Variants of a small designed binder for uroporphyrinogen-III synthase

Phe24 of the target stands out at this site: a large aromatic side chain near the end of a helix, close to the small Ala19, Val20 and Ala23. The target is a bacterial uroporphyrinogen-III synthase, an enzyme that makes a precursor of heme. Every structure and every outcome described here is a model's prediction, not a measurement.

The target sequence is: PDINTKAQFYAVGEQTAEAVWQAFGIRAAVPKQHDSEGLLALTSLQQVAGQNIVLVKGKDGRPTIAQALKQREAFLNSLVVYQRG

The starting binder, a 68-residue miniprotein, is: DSEEEEEREFRRLVDEAVRQIKTLAETLLRLRARNEGELEGYKLPFDEESVRSVARLIFAGDVKLIVV

Backbone model:
């Protein structure tokens, strides 16, 4: 992939980070704890008021991340890319 | 004319980002299907304008993408 961007990528775990690498050629930040709580604990996601955040997820995922980021006053958009059949 | 050339380049870049988002979606679907049983991915385009909006944000450089 040949994309030149300053966008910051985050992945919930290492397999997800590999998917980001394969698609975009970008190394995503991965939290120590591979879950929503781990992502939300990252320092870089604490002060996000007014920032644009896109949450790339499955349809039936837990609302924890979206709720927290909205409380932190980010401009949140969700992109649902899969669902359970 | 350089204006026309810029428009073609922008369209090319957005189209490429759309393809990259599609690749990410397919990969995530396969990972989840392997780990969580049967998963059915969306057919692309799921919402063409939503995907293109995300593609445009990636080029703006002021976005955080969180992939779950």
């Amino acid at each position: 992939p040949d994309i030149n961007t300053k966008a910051q990528f985050y992945a919930v775990g290492e397999q997800t980070a590999e998917a980001v690498w394969q698609a975009f050629g970008i190394r995503a930040a991965v939290p120590k704890q591979h879950d929503s709580e781990g992502l939300l604990a990252l320092t870089s996601l604490q002060q996000v008021a007014g920032q644009n955040i896109v949450l790339v997820k499955g349809k039936d995922g837990r609302p924890t991340i979206a709720q927290a980021l909205k409380q932190r006053e980010a401009f949140l958009n969700s992109l649902v890319v899969y669902q359970r059949g | 004319d350089s204006e026309e050339e810029e428009e073609r380049e922008f369209r090319r870049l957005v189209d490429e980002a759309v393809r990259q988002i599609k690749t990410l979606a397919e990969t995530l679907l396969r990972l989840r299907a392997r780990n969580e049983g049967e998963l059915e991915g969306y057919k692309l385009p799921f919402d063409e304008e939503s995907v293109r909006s995300v593609a445009r944000l990636i080029f703006a450089g002021d976005v955080k993408l969180i992939v779950v």

The binder meets the target in three main places. Its long first helix runs past the target's Phe24 and Ala19 to Tyr82 and Arg84. Its second helix sits near the target's Ile3 and Thr5. Its last strand, residues 63 to 67, forms backbone hydrogen bonds with two stretches of the target, Gln8 to Val12 and Asn52 to Val56. All edits below are in the binder, so V68Q means that the binder's Val68 becomes glutamine. Each variant is made from the best design so far and compared with it.

The first variant carries V68Q, just after the last strand. V68Q is expected to leave binding about as it is. Val68 shares a backbone hydrogen bond with the target's Val56, and Gln68 keeps it. The new side chain also hydrogen-bonds to the backbone of the target's Arg62 and touches Ile65. These additions perhaps matter little because the backbone pairing was already in place. The starting design remains the best so far.

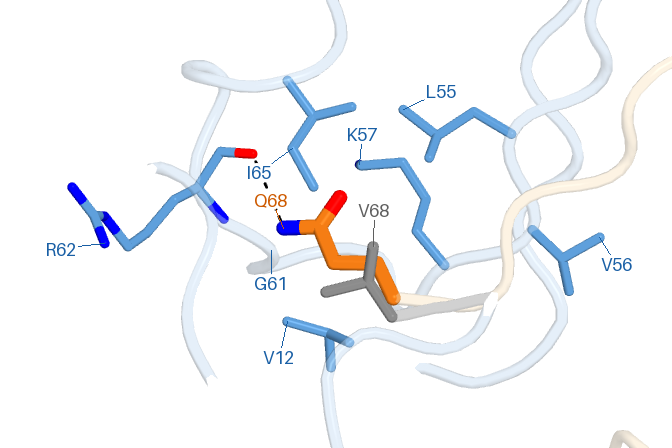
V68Q, with the old side chain in gray, the new one in orange and target residues including Val56, Arg62 and Ile65 in blue. The close-ups each come from a single predicted structure, whose polar contacts are dashed; the text counts only contacts that most of the models share.

The next variant joins L28A/Y42L/V63L/I66F. The predicted verdict on this set is reduced binding. On the first helix, Leu28 rests against the target's Tyr82, and Ala28 makes only slight contact there. Leu42 gives up Val80 and Val81 of the target but gains Arg84. Leu63 and Phe66, both on the last strand, gain neighbors, Phe66 adding the target's Leu69. A likely factor is that alanine is too small to replace leucine's greasy contact, though four edits together cannot settle it. The starting design stays in place.

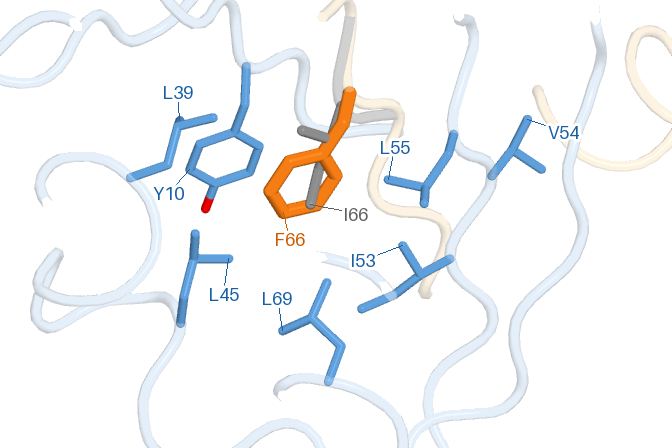
I66F beside the target's Tyr10, Leu39, Leu45, Ile53 and Leu69.

I58L is a single edit on the second helix. With I58L on the binder, predicted binding is up against the best design so far. Ile58 touches the target's Ile3, Thr5 and Phe24, and its backbone hydrogen-bonds to Thr5. Leu58 keeps that hydrogen bond but loses the steady side-chain contacts. Elsewhere, the binder's Glu16 now meets the target's Pro1 and Ile3, and the side chain of Gln20 hydrogen-bonds to the backbone of Pro1 instead of Ala23. The contacts at position 58 do not explain the gain by themselves. I58L is carried forward.

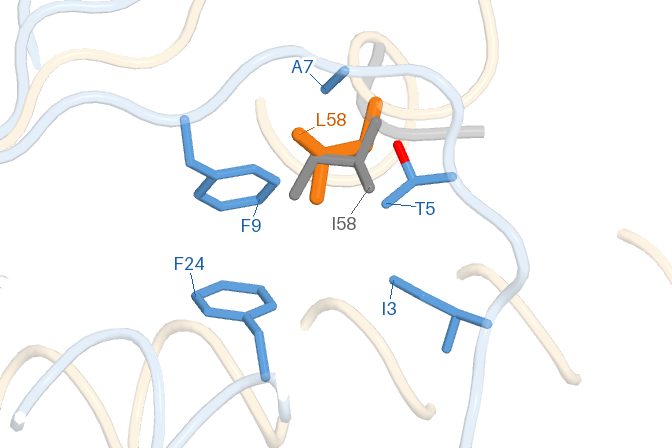
I58L near the target's Ile3, Thr5 and Phe24.

L28M/L31M/N35F/L58Q come next, three on the first helix and one on the second. For this variant the predicted change in binding is a decrease, and a large one. Met28 adds the target's Val81 to Tyr82, and Met31 extends from Gln15 to Glu18 and Ala19. Phe35 loses even the light touch Asn35 had on Gln15. Gln58 loses the backbone hydrogen bond to Thr5 and only brushes its surroundings. Polar glutamine may suit the space near Ala7 and Phe24 poorly, but no single edit is isolated. The design with I58L remains the best so far.

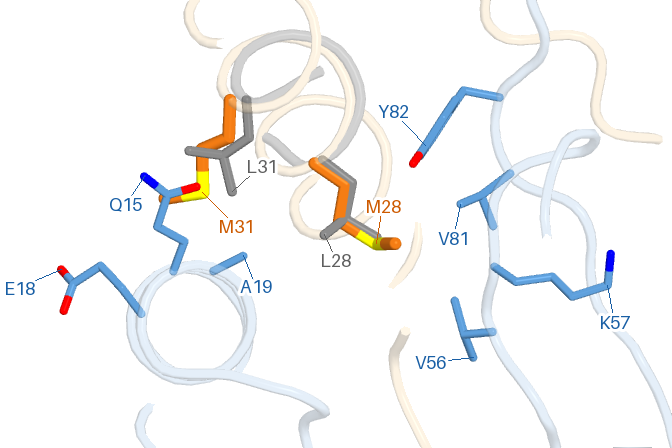
L28M and L31M, with the target's Gln15, Ala19, Val81 and Tyr82 among the residues drawn.

I66V stands alone, in the middle of the last strand. The computed effect of I66V on binding is unfavorable. Ile66 fills a greasy pocket formed by the target's Tyr10, Leu39, Leu45, Ile53 and Leu55, while its backbone pairs with Val54 and Val56. Val66 keeps the pairing but loses contact with Leu45 and Ile53. Valine is the smaller side chain, so it probably leaves part of the pocket unfilled. The best design so far keeps Ile66.

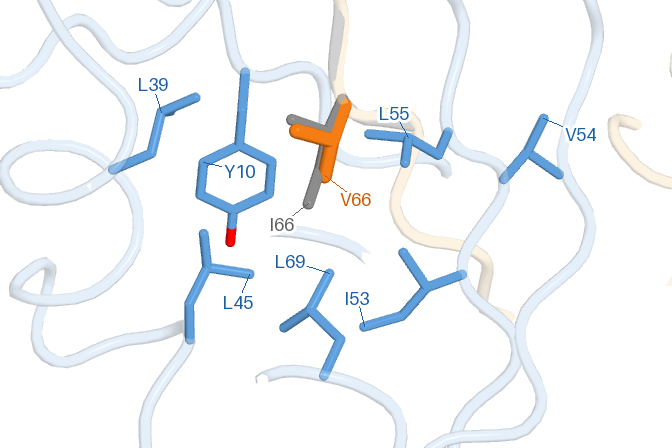
I66V in the pocket lined by the target's Tyr10, Leu39, Leu45, Ile53 and Leu55.

T23E/K43R/P45D/V68Q are spread across the first helix, the first strand, a loop and the end of the last strand. Carrying them, the binder is probably stronger than the best design so far. Glu23 keeps its contact with the target's Ala23. Arg43 keeps its backbone pairing with Gln83, and its side chain adds a hydrogen bond to the backbone of Gly85. Asp45 gains a backbone pairing with Val81 and a hydrogen bond to Gln83. Gln68 again reaches the backbone of Arg62. The new polar contacts probably help, but the variant does not show which edit matters; V68Q alone made little predicted difference to the starting design. All four edits are carried forward, alongside I58L.

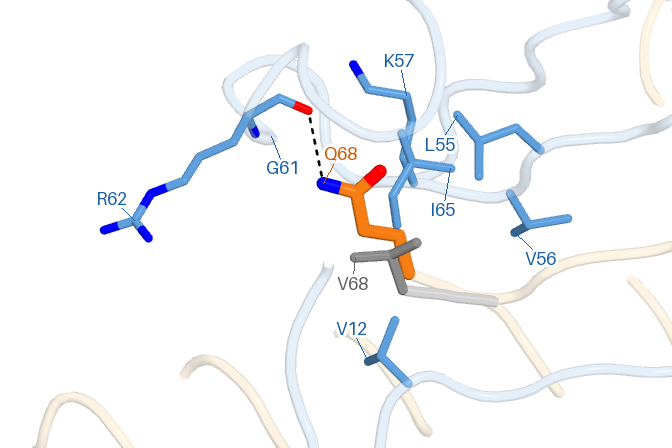
V68Q, with the target's Val56, Lys57, Arg62 and Ile65 among the residues drawn.

L13Q is a single edit near the beginning of the first helix. L13Q is expected to leave binding roughly unchanged. Leu13 has only a light touch on the target's Ile3. Gln13 settles against Ile3, and its side chain hydrogen-bonds to the backbone of Asp2 and Asn4. The contacts do not show why these additions bring no predicted gain. The best design so far keeps Leu13.

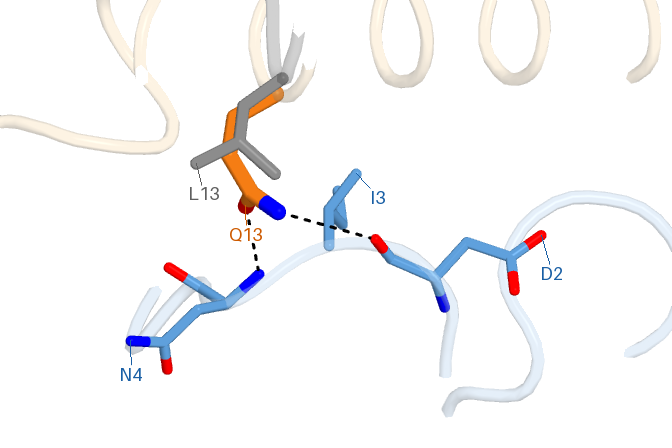
L13Q beside the target's Asp2, Ile3 and Asn4.

L58V returns to the second helix. The modelled verdict on L58V is reduced binding. Leu58's backbone hydrogen bond to the target's Thr5 disappears, and Val58 has only faint contact with Ile3, Ala7 and Phe9. Valine, like the original isoleucine, branches right beside the backbone, whereas leucine does not; leucine's shape may simply suit this position better. Leu58 stays.

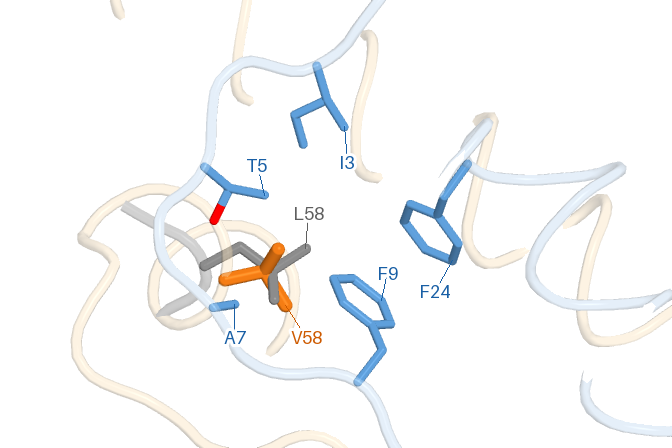
L58V near the target's Ile3, Thr5, Ala7 and Phe9.

L31F/N35I/R43L/F46W all bring in greasy side chains. On the binder, this set takes predicted binding down against the best design so far. Phe31 gains the target's Glu18 and Ala19, and Trp46 still touches Val81. Ile35, however, loses Asn35's hydrogen bond to Gln15. Leu43 loses both the backbone pairing with Gln83 and the side-chain hydrogen bond to the backbone of Gly85. Nonpolar side chains cannot replace those side-chain hydrogen bonds, which may account for part of the loss. None of the four is kept.

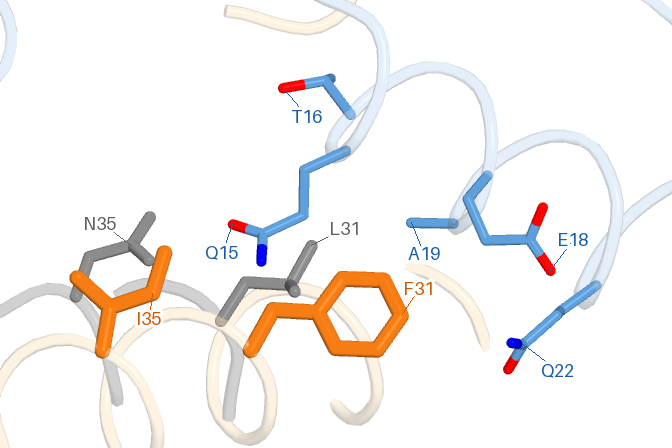
L31F and N35I beside the target's Gln15, Glu18, Ala19 and Gln22.

Q20I/R32E/E36L/L58F change three positions on the first helix and one on the second. The predicted change in binding is a large decrease. Ile20 still meets the target's Ile3, Ala23 and Phe24 but loses the hydrogen bond to the backbone of Pro1. Glu32 still touches Tyr82. Leu36 loses the salt bridge that Glu36 makes with Arg84. Phe58 keeps the backbone hydrogen bond to Thr5 and adds contact with Ile3 and Phe24. An uncharged leucine cannot pair with arginine, a plausible contributor among four edits. The best design so far is unchanged.

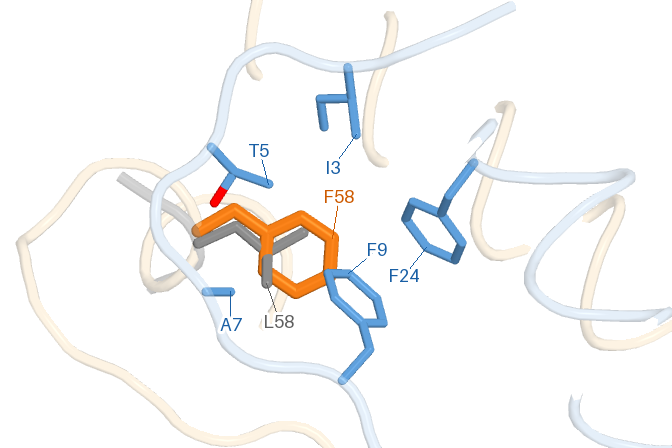
L58F with the target's Ile3, Thr5 and Phe24 among the residues drawn.

T27H/L28Y/L57T/K64E touch both helices and the last strand. The computed effect of this set on binding is strongly unfavorable. His27 adds the target's Gln22, and Tyr28 adds Lys57 and Val81. Thr57 has little contact, much like Leu57. Lys64 hydrogen-bonds to the target's Gln8 and Gln51 and lies along Leu45 and Val48; Glu64 loses all of these, though its backbone pairing remains. Glutamate is shorter than lysine and oppositely charged, which may be why it cannot stand in. The edits are not separated, and Lys64 stays.

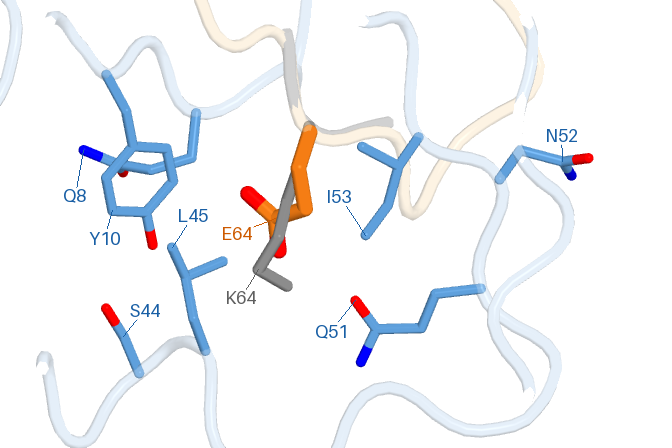
K64E near the target's Gln8, Tyr10, Leu45, Gln51 and Ile53.

L13I tests the start of the first helix again. Carrying L13I, the binder is probably weaker than the best design so far. Ile13 loses the light touch Leu13 had on the target's Ile3. Nearby, the binder's Glu16 also leaves Ile3, and Ile21 leaves Phe24. With so little contact at position 13 to begin with, the contacts explain the result only partly. Leu13 is retained.

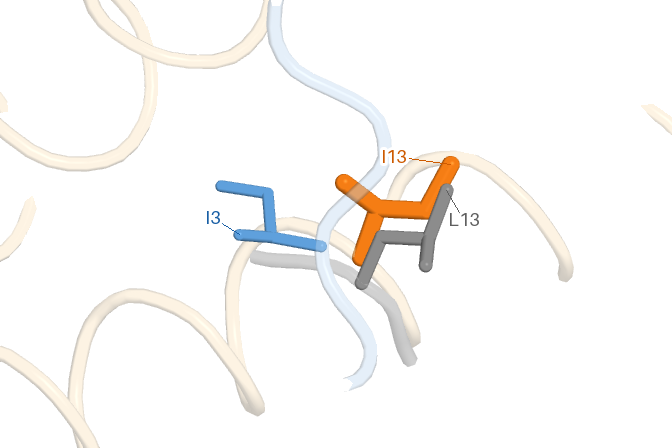
L13I beside the target's Ile3.

E16A/A17W/L28Q/I66F combine three edits on the first helix with one on the last strand. Together they are expected to weaken binding greatly. Ala16 trades the target's Pro1 and Ile3 for Asp2. Trp17 gains Ile3 and Phe24, Gln28 gains a hydrogen bond to Tyr82, and Phe66 again adds Leu69. Gln20 of the binder loses its hydrogen bond to the backbone of Pro1. Tryptophan is far bulkier than alanine and may disturb this end of the helix, though that remains a guess in a group of four. The best design so far stands.

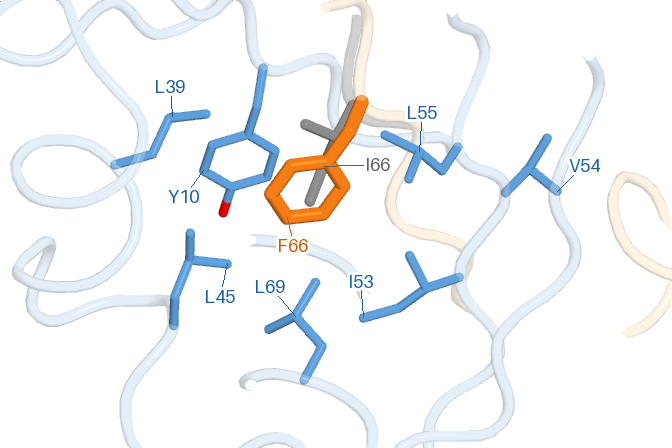
I66F beside the target's Tyr10, Leu39, Leu45, Leu55 and Leu69.

Q20M/A25I/L57N/Q68T span both helices and the end of the last strand. The predicted verdict is strongly reduced binding. Met20 loses the hydrogen bond to the backbone of the target's Pro1, along with contact to Ala23. Ile25 still touches Val81, and Asn57 has no steady contact. Thr68 keeps the backbone pairing with Val56 but loses Arg62, Lys57 and Ile65. Threonine is shorter than glutamine, which fits that lost reach; the share of each edit is unknown. Gln20 and Gln68 remain.

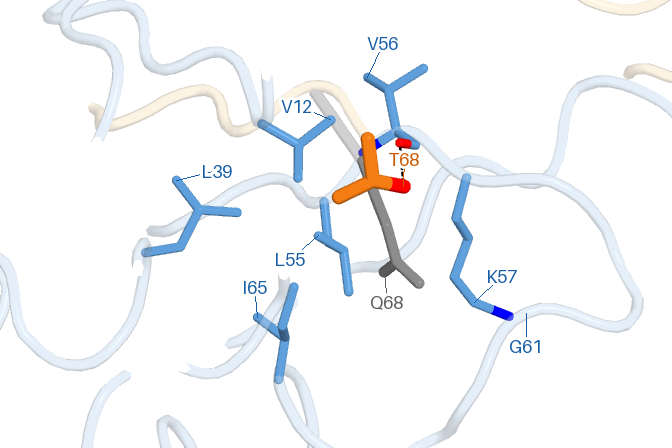
Q68T near the target's Val56, Lys57, Gly61 and Ile65.

L29Q/Y42W/D45F/I66M cover the first helix, both strands and a loop. On the binder, they leave predicted binding about flat against the best design so far. Gln29 still touches the target's Tyr82. Trp42 adds Asp60 but loses Tyr42's hydrogen bond to Arg84. Phe45 loses the hydrogen bond to Gln83 and gains Val80. Met66 exchanges Leu55 for Leu69 and keeps the rest of the pocket. Gains and losses may cancel, but the group cannot show whether each edit is harmless. None is carried forward.

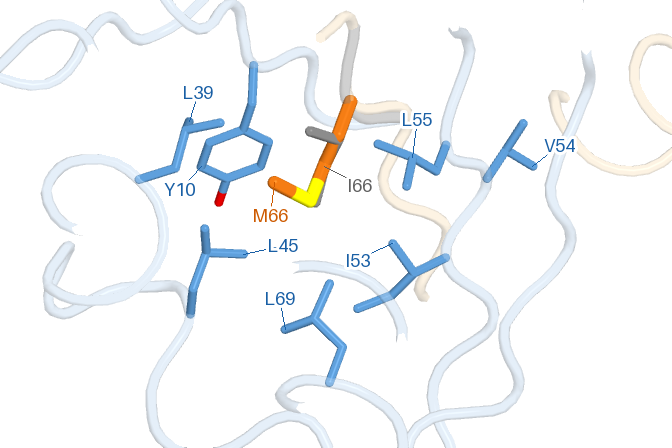
I66M in the pocket with the target's Tyr10, Leu39, Leu45, Ile53 and Leu69.

T27L/D45N/L58T/I66F again mix helix, loop and strand. The predicted change in binding is a decrease. Leu27 still meets the target's Ala19, and Asn45 keeps every contact of Asp45. Thr58 loses the backbone hydrogen bond to Thr5 and retains only faint contacts. Phe66 exchanges Leu39 for Leu69. Threonine is smaller and more polar than leucine, a possible reason for the weak contact at 58, but the edits are not isolated. The best design so far is unchanged.

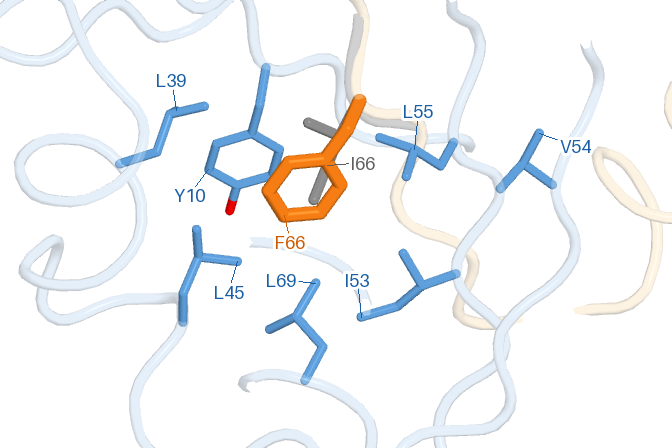
I66F with the target's Tyr10, Leu45, Ile53, Leu55 and Leu69 among the residues drawn.

I21W is a single edit on the first helix, facing Phe24. The computed effect of I21W on binding is strongly unfavorable. Trp21 keeps contact with the target's Phe24 and adds Val56 and Leu79. Meanwhile, the binder's Glu16 loses Pro1 and Ile3, and Gln20 loses Ala23. Tryptophan's bulk probably pushes neighboring contacts out of place, so more contact at one position does not mean a better interface. Ile21 stays.

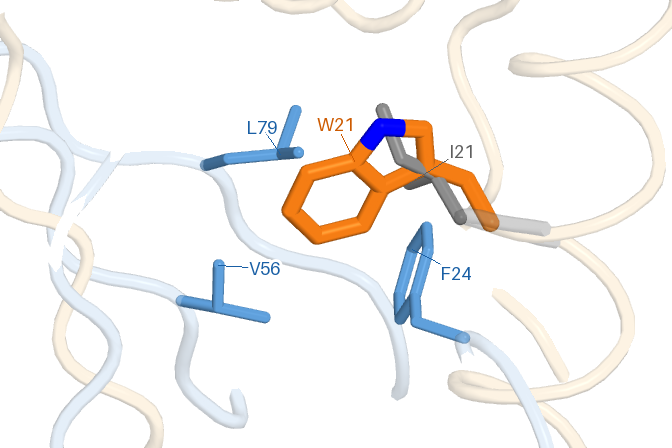
I21W beside the target's Phe24, Val56 and Leu79.

A17R/L28E/R43K/F46M complete the series. Carrying them, the binder is probably much weaker than the best design so far. Arg17 touches the target's Ile3, and Met46 still meets Val81. Glu28 leaves Tyr82 for Thr16 and Ala19. Lys43 keeps the backbone pairing with Gln83 but loses the side-chain hydrogen bond to the backbone of Gly85. Replacing greasy leucine with charged glutamate may cost the contact with Tyr82, though the loss cannot be pinned on one edit. None is kept.

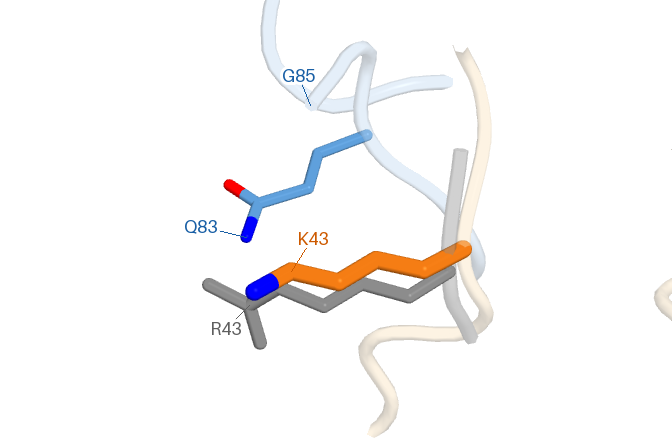
R43K beside the target's Gln83 and Gly85.

The overall best is therefore the design carrying T23E/K43R/P45D/I58L/V68Q, predicted to bind far better than the starting design. Its sequence is: DSEEEEEREFRRLVDEAVRQIKELAETLLRLRARNEGELEGYRLDFDEESVRSVARLLFAGDVKLIVQ

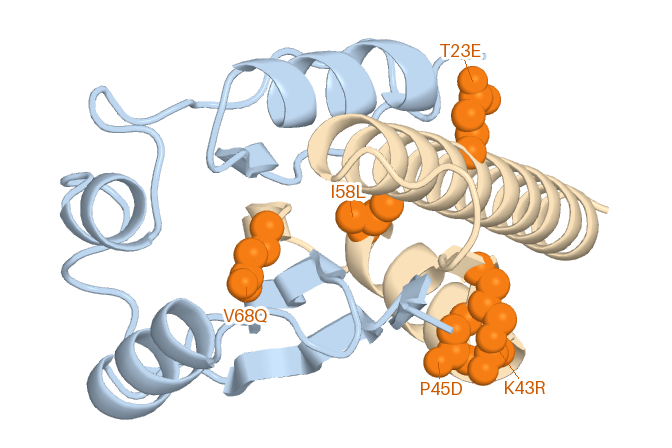
The whole final complex, with the target in pale blue, the binder in pale orange and the side chains that differ from the start as orange spheres.

What do the predictions favor against this target? On the last strand, they favor backbone pairing with both target stretches and a medium-sized greasy side chain at 66. Isoleucine is the safest choice: valine alone is predicted to be worse, and phenylalanine appears only in weakened groups. Methionine appears in a group with little net change, so it remains open. Lys64 is worth keeping for its hydrogen bonds to the target's Gln8 and Gln51; glutamate loses them, in a group that fares much worse.

On the second helix, position 58 favors leucine. Isoleucine and valine are each predicted to be worse in direct comparisons, while glutamine, phenylalanine and threonine occur only in weakened groups.

On the first helix, the clearest warning is against tryptophan at 21. Leu13 can become glutamine with little predicted change, but isoleucine there is unfavorable. Leu28 suits the target's Tyr82, and every group replacing it is weaker, although none isolates it. With the same doubt, the results favor keeping polar Gln20 near Pro1, Asn35 near Gln15, and acidic Glu36 opposite the target's Arg84.

Around the target's Gln83 and Gly85, arginine at 43 and aspartate at 45 offer polar contacts and belong to an improved group, as does glutamate at 23; their separate contributions are unknown. Glutamine at 68 is tolerated and adds contacts, but is not shown to help by itself. Overall, the predictions favor filling the greasy pocket without overfilling it, matching charge and hydrogen bonds at the edges, and avoiding bulk that disturbs neighboring contacts.